# Reshaping a nanobody against a cyclin N-terminal domain-containing protein

Our starting design was a 113-residue nanobody, seated against a cyclin N-terminal domain-containing protein from Zoopagales by all three CDR loops and part of its framework. Nothing here was measured: every structure and every effect on binding was predicted by computation.

Target sequence: MTLSKIRSLKSRLLNFGIAQDLELSTIALSYVYFEKLVLARMINKANRRLVAGVCLLLAVKVNERKERRVPQVTAKQLREREFSIYATLGFNLYISPREFMPHLERIFAQLGRSFAKQCYMSLSDRPIYAHLGYRPP

Starting nanobody: EVQLVESGGGVVQPGGSLRLSCVASRISVSTSLMAWYRQTPGNQRDWLATILPSGTTYYADSVKGRFTVSRDNAKNTVYLQMNSLRPEDTALYYCRDKLEGYWGQGTLVTVSS

Computed backbone of the complex, before any changes:
């Protein structure tokens, strides 16, 4: 899996997530899950788009509010692979802020904005990070 | 510090048109993800449209072909042009800066005969 292919898939996830009105932090989580699967040698030319979609599905489930449904992310193909990918991630979808925040910063830079303190505050509004009770530095 | 101020709401008959404005301060609309939402009492806010720094636009299915998001970078303003309005479009309309998470105060649109 080349760096240019990884960047291309990340851009597709970003555009799709924006078109579905997902929080940028949800997209950042999907990037972390995807990179862990690359390191675990789970990604090849045949499956990379499907795996990226499953990573986004898992990120939506942990980081978006319950009432949000995204039909394209719930396709049968994604659901069939969801459990095996969840298992490869060690049944743990939590990503520490230290590991997560560089991805969010890169998304902001890609969109033409410098990182802002406000994204820490919106992070604590996310279900997966609600326990942090963010206080600005 | 960041402020988003919506305007242009009002009462209009079915089939009519309105243009909403969202004037931003302390952020640049040209470099942010600006979006429009609407809300009726007792319901969550519904996403309507997003405009990217590139000018690329995205729309919810419920408003495609009737609503158009645009912006004027010189005035630091985002617009929502609403055509062929229906009674179900009656709501409080909000703009949002999705990068910083700020919301405007909302502007009320009422579509009734």
């Amino acid at each position: 899996m080349t760096l240019s292919k990884i960047r291309s898939l990340k851009s597709r996830l970003l555009n799709f997530g924006i078109a579905q009105d997902l929080e940028l932090s949800t997209i950042a989580l999907s990037y972390v899950y995807f990179e862990k699967l690359v390191l675990a040698r789970m990604i090849n030319k045949a499956n990379r788009r499907l795996v990226a979609g499953v990573c986004l599905l898992l990120a939506v489930k942990v980081n978006e509010r319950k009432e949000r449904r995204v039909p394209q992310v719930t396709a049968k193909q994604l659901r069939e692979r969801e459990f095996s990918i969840y298992a490869t991630l060690g049944f743990n979808l939590y990503i520490s802020p230290r590991e997560f925040m560089p991805h969010l910063e890169r998304i902001f830079a890609q969109l033409g904005r410098s990182f802002a303190k406000q994204c820490y505050m919106s992070l604590s509004d996310r279900p997966i990070y609600a326990h942090l009770g963010y206080r600005p530095p | 510090e960041v402020q988003l101020v919506e305007s242009g709401g009002g009462v209009v008959q079915p089939g009519g048109s309105l243009r909403l404005s969202c004037v931003a301060s302390r952020i640049s609309v040209s470099t942010s993800l600006m979006a429009w939402y609407r809300q009726t009492p007792g319901n969550q806010r519904d996403w309507l449209a997003t405009i990217l720094p590139s000018g690329t636009t995205y729309y919810a299915d419920s408003v495609k072909g009737r609503f158009t998001v645009s912006r004027d970078n010189a005035k630091n303003t985002v617009y929502l042009q609403m055509n062929s309005l229906r009674p179900e479009d009656t709501a409080l309309y909000y703009c949002r800066d999705k990068l910083e998470g700020y919301w405007g105060q909302g502007t009320l649109v009422t579509v009734s005969s």

We will number residues sequentially along each chain, without an antibody scheme. In the binder's CDR3, Arg96, Lys98 and Glu100 formed salt bridges with target Glu23, Asp21 and Arg113, respectively, while Leu99 lay against target Phe108 and Arg113. In CDR1, Ser32 hydrogen-bonded to target Arg113, and Leu33 touched target Leu111. In CDR2, Leu52 and Tyr58 met target Ile18. From the framework, Tyr37 hydrogen-bonded to target Asp21, Trp47 rested on target Ala19 and Asp21, and Gln44 touched target Glu67.

Each trial made one swap in the parent, meaning the best design so far.

## 1. R96Y

Introducing R96Y into the binder decreased its predicted affinity. Arg96 in CDR3 had paired with target Glu23, and with tyrosine there, the complex could not be modelled reliably. Losing the positive charge was the likely cost. Arginine stayed.

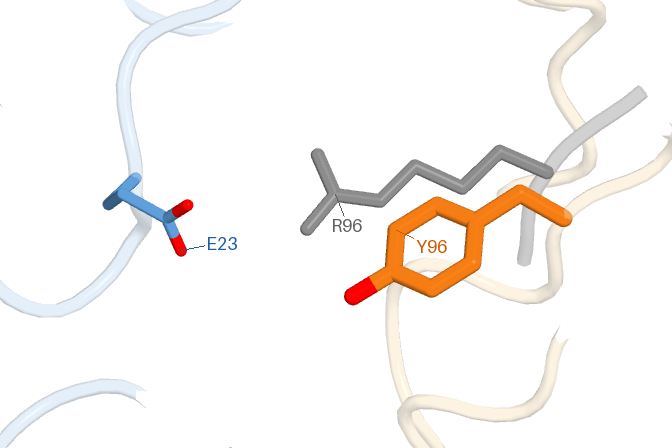
R96Y beside target Glu23, with the old side chain in gray, the new one in orange and the target in blue. Dashes in these pictures mark polar contacts in a single prediction; the description keeps to bonds found in a majority of the models.

## 2. L52F

With L52F in place, predicted binding was weaker than the parent's. Leu52 in CDR2 had rested on target Ile18, whereas the variant's placement was uncertain. Phenylalanine is also hydrophobic, so its bulk or shape may have been the trouble. We kept leucine.

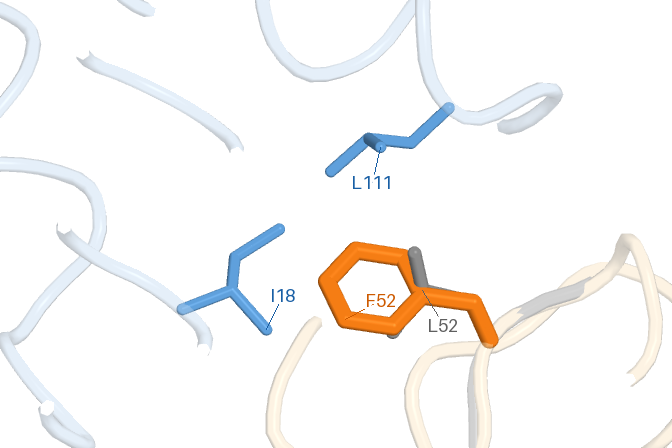
L52F, laid onto the earlier design's pose, near target Ile18 and Leu111.

## 3. Y58I

The computed effect of Y58I on binding was unfavorable. Tyr58 in CDR2 had covered target Ile18 and Ala19, and the variant found no dependable pose. Perhaps a short, branched side chain could not replace a broad ring, and the parent stood.

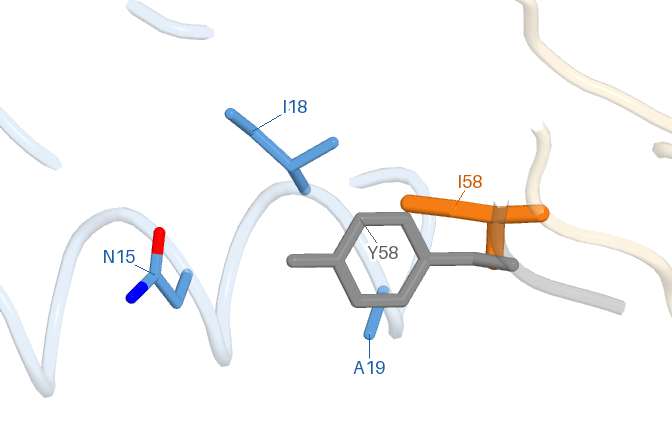
Y58I with target Asn15, Ile18 and Ala19.

## 4. S28E

When S28E was applied, predicted binding stayed about flat. Neither serine nor glutamate at this CDR1 position made lasting contact with the target, so the added charge presumably had little to act on. The swap was not kept.

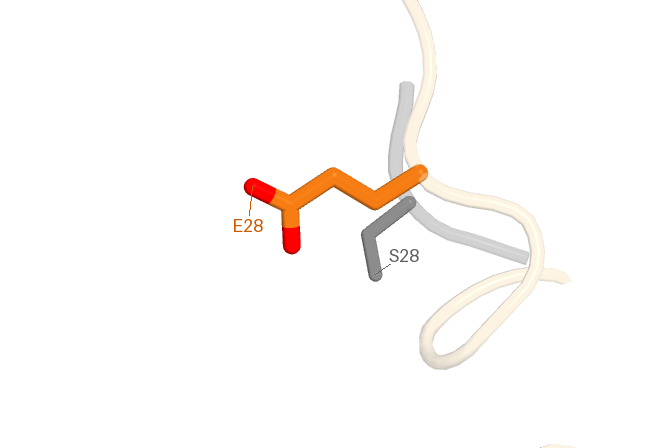
S28E, with no target residue close enough to draw.

## 5. Y58W

Introducing Y58W lowered predicted binding. Tyrosine's contacts with target Ile18 and Ala19 gave way to an uncertain arrangement of the complex, leaving no new contacts to explain why the larger ring fared worse in this parent. Tyrosine remained.

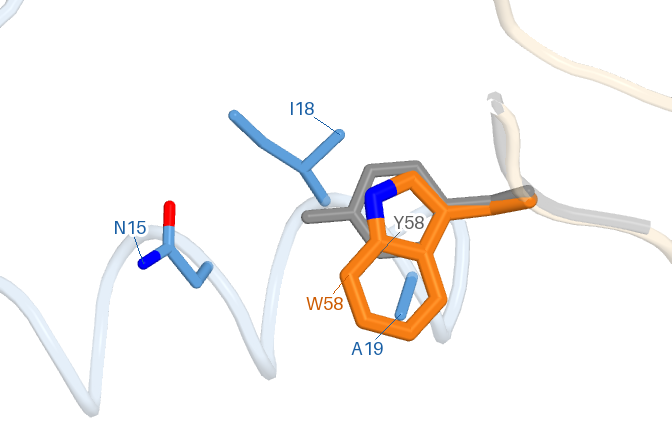
Y58W beside target Asn15, Ile18 and Ala19.

## 6. E100I

Modelling E100I suggested better binding. Glu100 in CDR3 had formed a salt bridge with target Arg113 and leaned on target Gln118. Isoleucine kept only the Gln118 contact, and binder Leu33 lost touch with target Leu111.

Those losses do not explain a gain. One possibility is that the salt bridge had not repaid the cost of drawing a charged group partly out of water. E100I was carried forward.

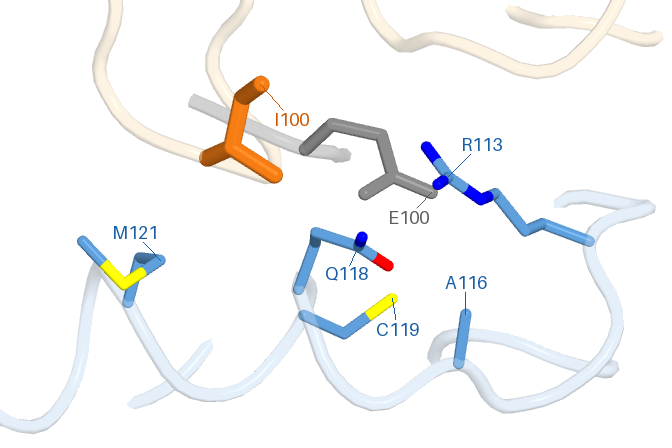
E100I among target Arg113, Gln118, Cys119 and Met121.

## 7. L33M

Putting L33M into the binder increased its predicted affinity. In this parent, Leu33 of CDR1 touched target Leu24; methionine held that contact and also reached target Ile18. Its longer, flexible chain probably spanned this hydrophobic patch more easily. The variant became the parent.

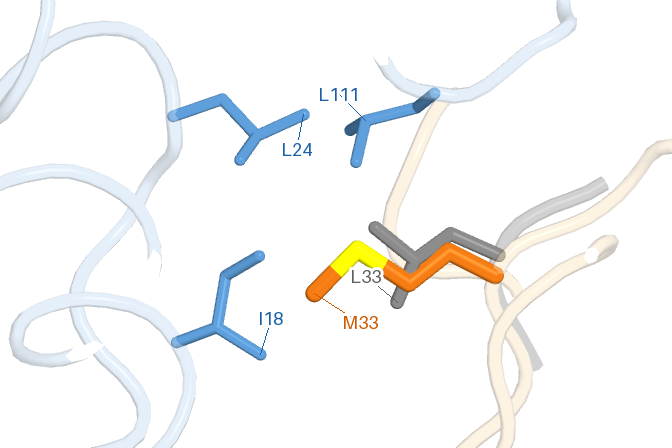
L33M with target Ile18, Leu24 and Leu111.

## 8. L99F

With L99F in place, computed binding was stronger than the parent's. Leu99 in CDR3 had lain against target Phe108 and Arg113. Phenylalanine retained both and added target Leu24 and Leu111, suggesting that the ring filled a largely hydrophobic space more completely. L99F joined the retained swaps.

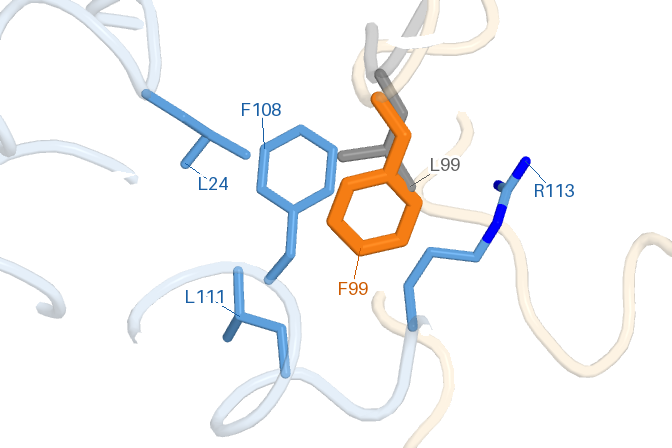
L99F among target Leu24, Phe108, Leu111 and Arg113.

## 9. I100F

The predicted effect of I100F on binding was essentially neutral. Isoleucine had touched target Gln118 and Cys119. Phenylalanine kept Gln118 but traded Cys119 for Arg113, to which binder Thr31 also gained a hydrogen bond. The changes apparently balanced out, and Ile100 stayed.

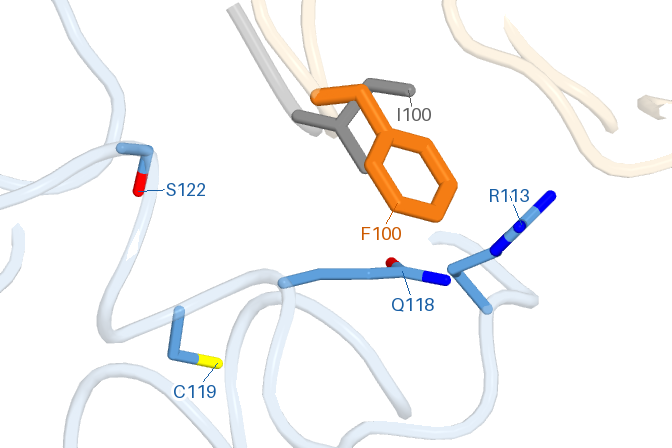
I100F near target Arg113, Gln118, Cys119 and Ser122.

## 10. F99Y

When F99Y was applied, predicted binding went down. Like phenylalanine, tyrosine met target Leu24, Phe108 and Arg113, but the Leu111 contact disappeared. The only chemical difference was a hydroxyl, which may have suited these oily surroundings poorly or shifted the ring. We kept Phe99.

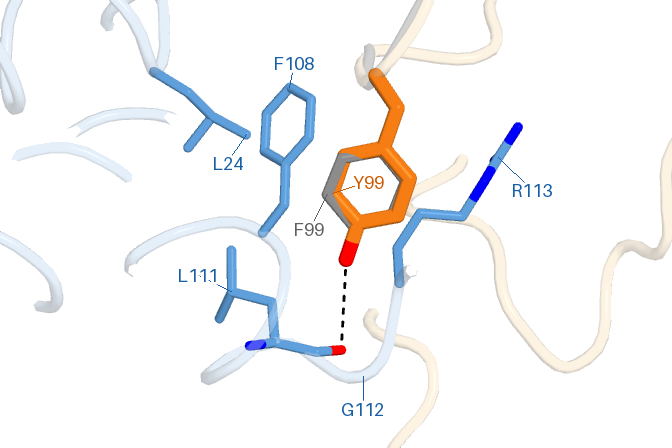
F99Y with target Leu24, Phe108, Leu111 and Arg113.

## 11. L52F

Introducing L52F, now into the updated parent, lowered predicted binding sharply. Phenylalanine kept leucine's contact with target Ile18 and added target Leu111. But binder Met33 came away from target Ile18, and binder Trp47 from target Ala19. The ring seemed to make room for itself at its neighbors' expense, so Leu52 remained.

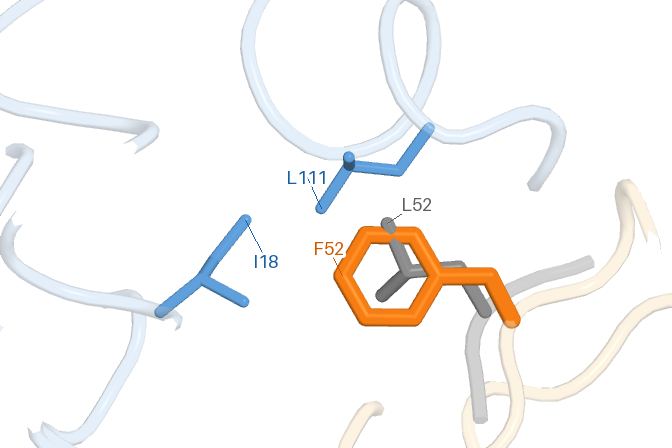
L52F beside target Ile18 and Leu111.

## 12. K98E

Modelling K98E suggested far poorer binding. Lys98 in CDR3 had formed a salt bridge with target Asp21, and the variant could not be placed with confidence. Reversing the charge probably turned attraction into repulsion. The parent kept its lysine.

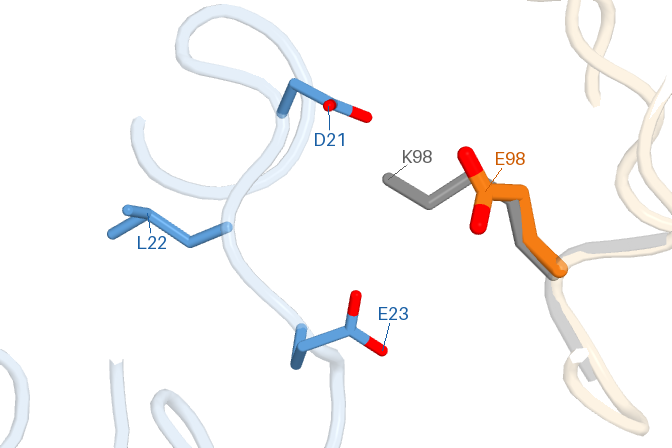
K98E, laid onto the earlier design's pose, near target Asp21, Leu22 and Glu23.

## 13. Y58D

Introducing Y58D greatly decreased the binder's predicted affinity. Where tyrosine had covered target Ile18 and Ala19, aspartate yielded no trustworthy pose. A small, charged side chain was presumably a poor partner for that nonpolar surface, and the swap was dropped.

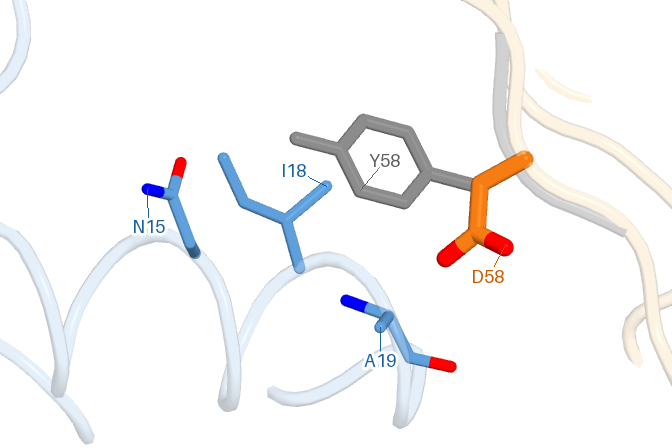
Y58D, laid onto the earlier design's pose, near target Asn15, Ile18 and Ala19.

## 14. G101N

With G101N in place, predicted binding was stronger than the parent's. Gly101 in CDR3 had only grazed target Ser122, whereas asparagine hydrogen-bonded to target Ser124. Its amide likely helped by reaching a polar partner that glycine, lacking a side chain, could not. G101N was carried forward.

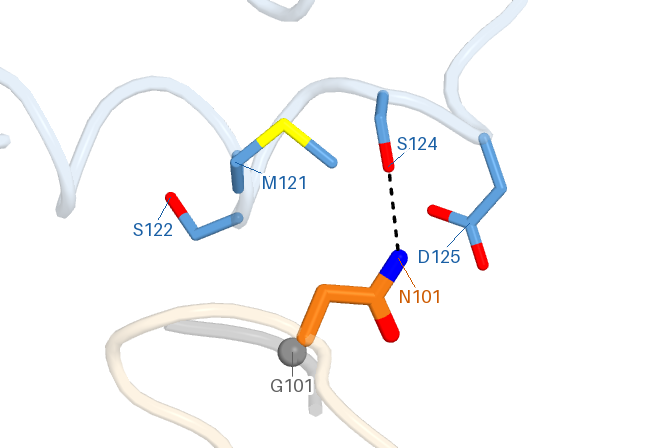
G101N with target Met121, Ser122, Ser124 and Asp125.

## 15. F99I

The computed effect of F99I on binding was strongly unfavorable. Isoleucine still touched target Phe108 and Arg113 but gave up Leu24 and Leu111. Elsewhere, binder Ser32 gained a hydrogen bond to target Arg113, and binder Leu52 met target Leu111, without making up the difference. Hydrophobicity alone seemed insufficient without the ring's reach, and Phe99 stayed.

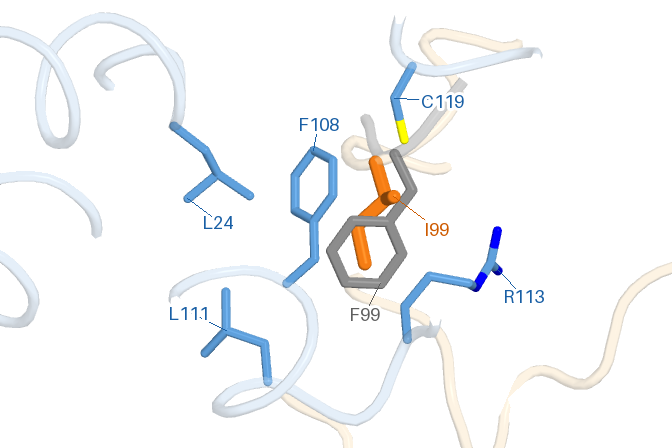
F99I among target Leu24, Phe108, Leu111 and Arg113.

## 16. Y58W

When Y58W was applied to the current parent, predicted binding stayed roughly level. Tyr58 by now hydrogen-bonded to target Asn15 as well as covering Ile18 and Ala19. Tryptophan lay against the same residues without that bond, its broader ring perhaps compensating.

Recall that this swap had fared worse in the starting design: its effect depended on the rest of the binder. We kept tyrosine.

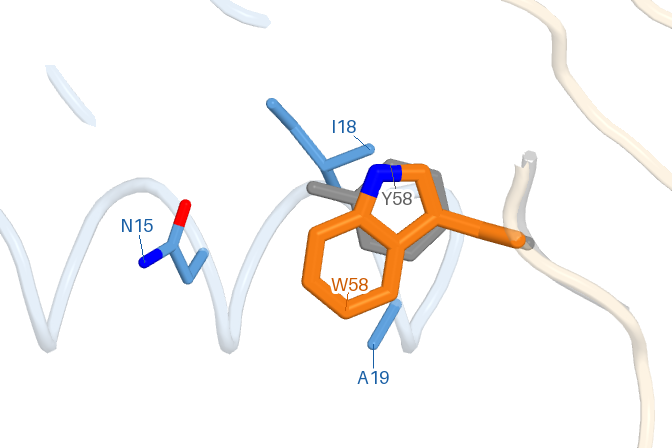
Y58W with target Asn15, Ile18 and Ala19.

## 17. M33D

Modelling M33D suggested much poorer binding. Met33 had spanned target Ile18 and Leu24, and with aspartate no reliable pose emerged. Shortening the side chain and bringing a charge to that hydrophobic patch were the likely penalties. Methionine remained.

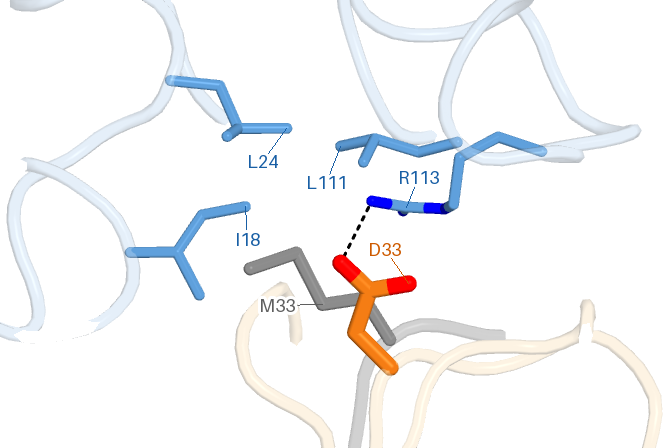
M33D near target Ile18, Leu24, Leu111 and Arg113.

## The best design and what this target wants

The best design was the one from trial 14, carrying L33M/L99F/I100 from E100I, together with G101N. Its interface was modelled with confidence, and it was predicted to bind far better than the start.

Final nanobody: EVQLVESGGGVVQPGGSLRLSCVASRISVSTSMMAWYRQTPGNQRDWLATILPSGTTYYADSVKGRFTVSRDNAKNTVYLQMNSLRPEDTALYYCRDKFINYWGQGTLVTVSS

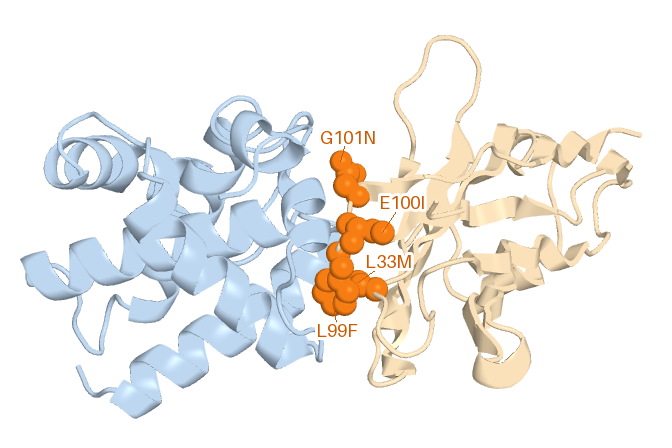
The whole final complex, with the target in pale blue, the binder in pale orange and the side chains that differ from the start as orange spheres.

So what should we take away? First, the predictions favored well-fitted hydrophobic side chains over target Ile18, Leu24, Phe108 and Leu111. That meant phenylalanine at binder position 99, ahead of leucine, tyrosine and isoleucine, with flexible methionine at 33 and leucine at 52. Position 58 called for an aromatic ring over target Ile18 and Ala19, with tyrosine the more dependable choice.

Second, they favored positive charges at binder positions 96 and 98, facing target Glu23 and Asp21. In the final model, Lys98 also hydrogen-bonded to the backbone of target Leu22. Framework Tyr37 and Trp47 still contacted target Asp21, though neither was varied. Further along CDR3, a nonpolar isoleucine or phenylalanine suited position 100, and asparagine at 101 supplied a hydrogen bond to target Ser124.

What the predictions discouraged was an acidic side chain at binder position 33, 58 or 98, a bulky ring at 52, and either losing the ring or adding a hydroxyl to it at 99.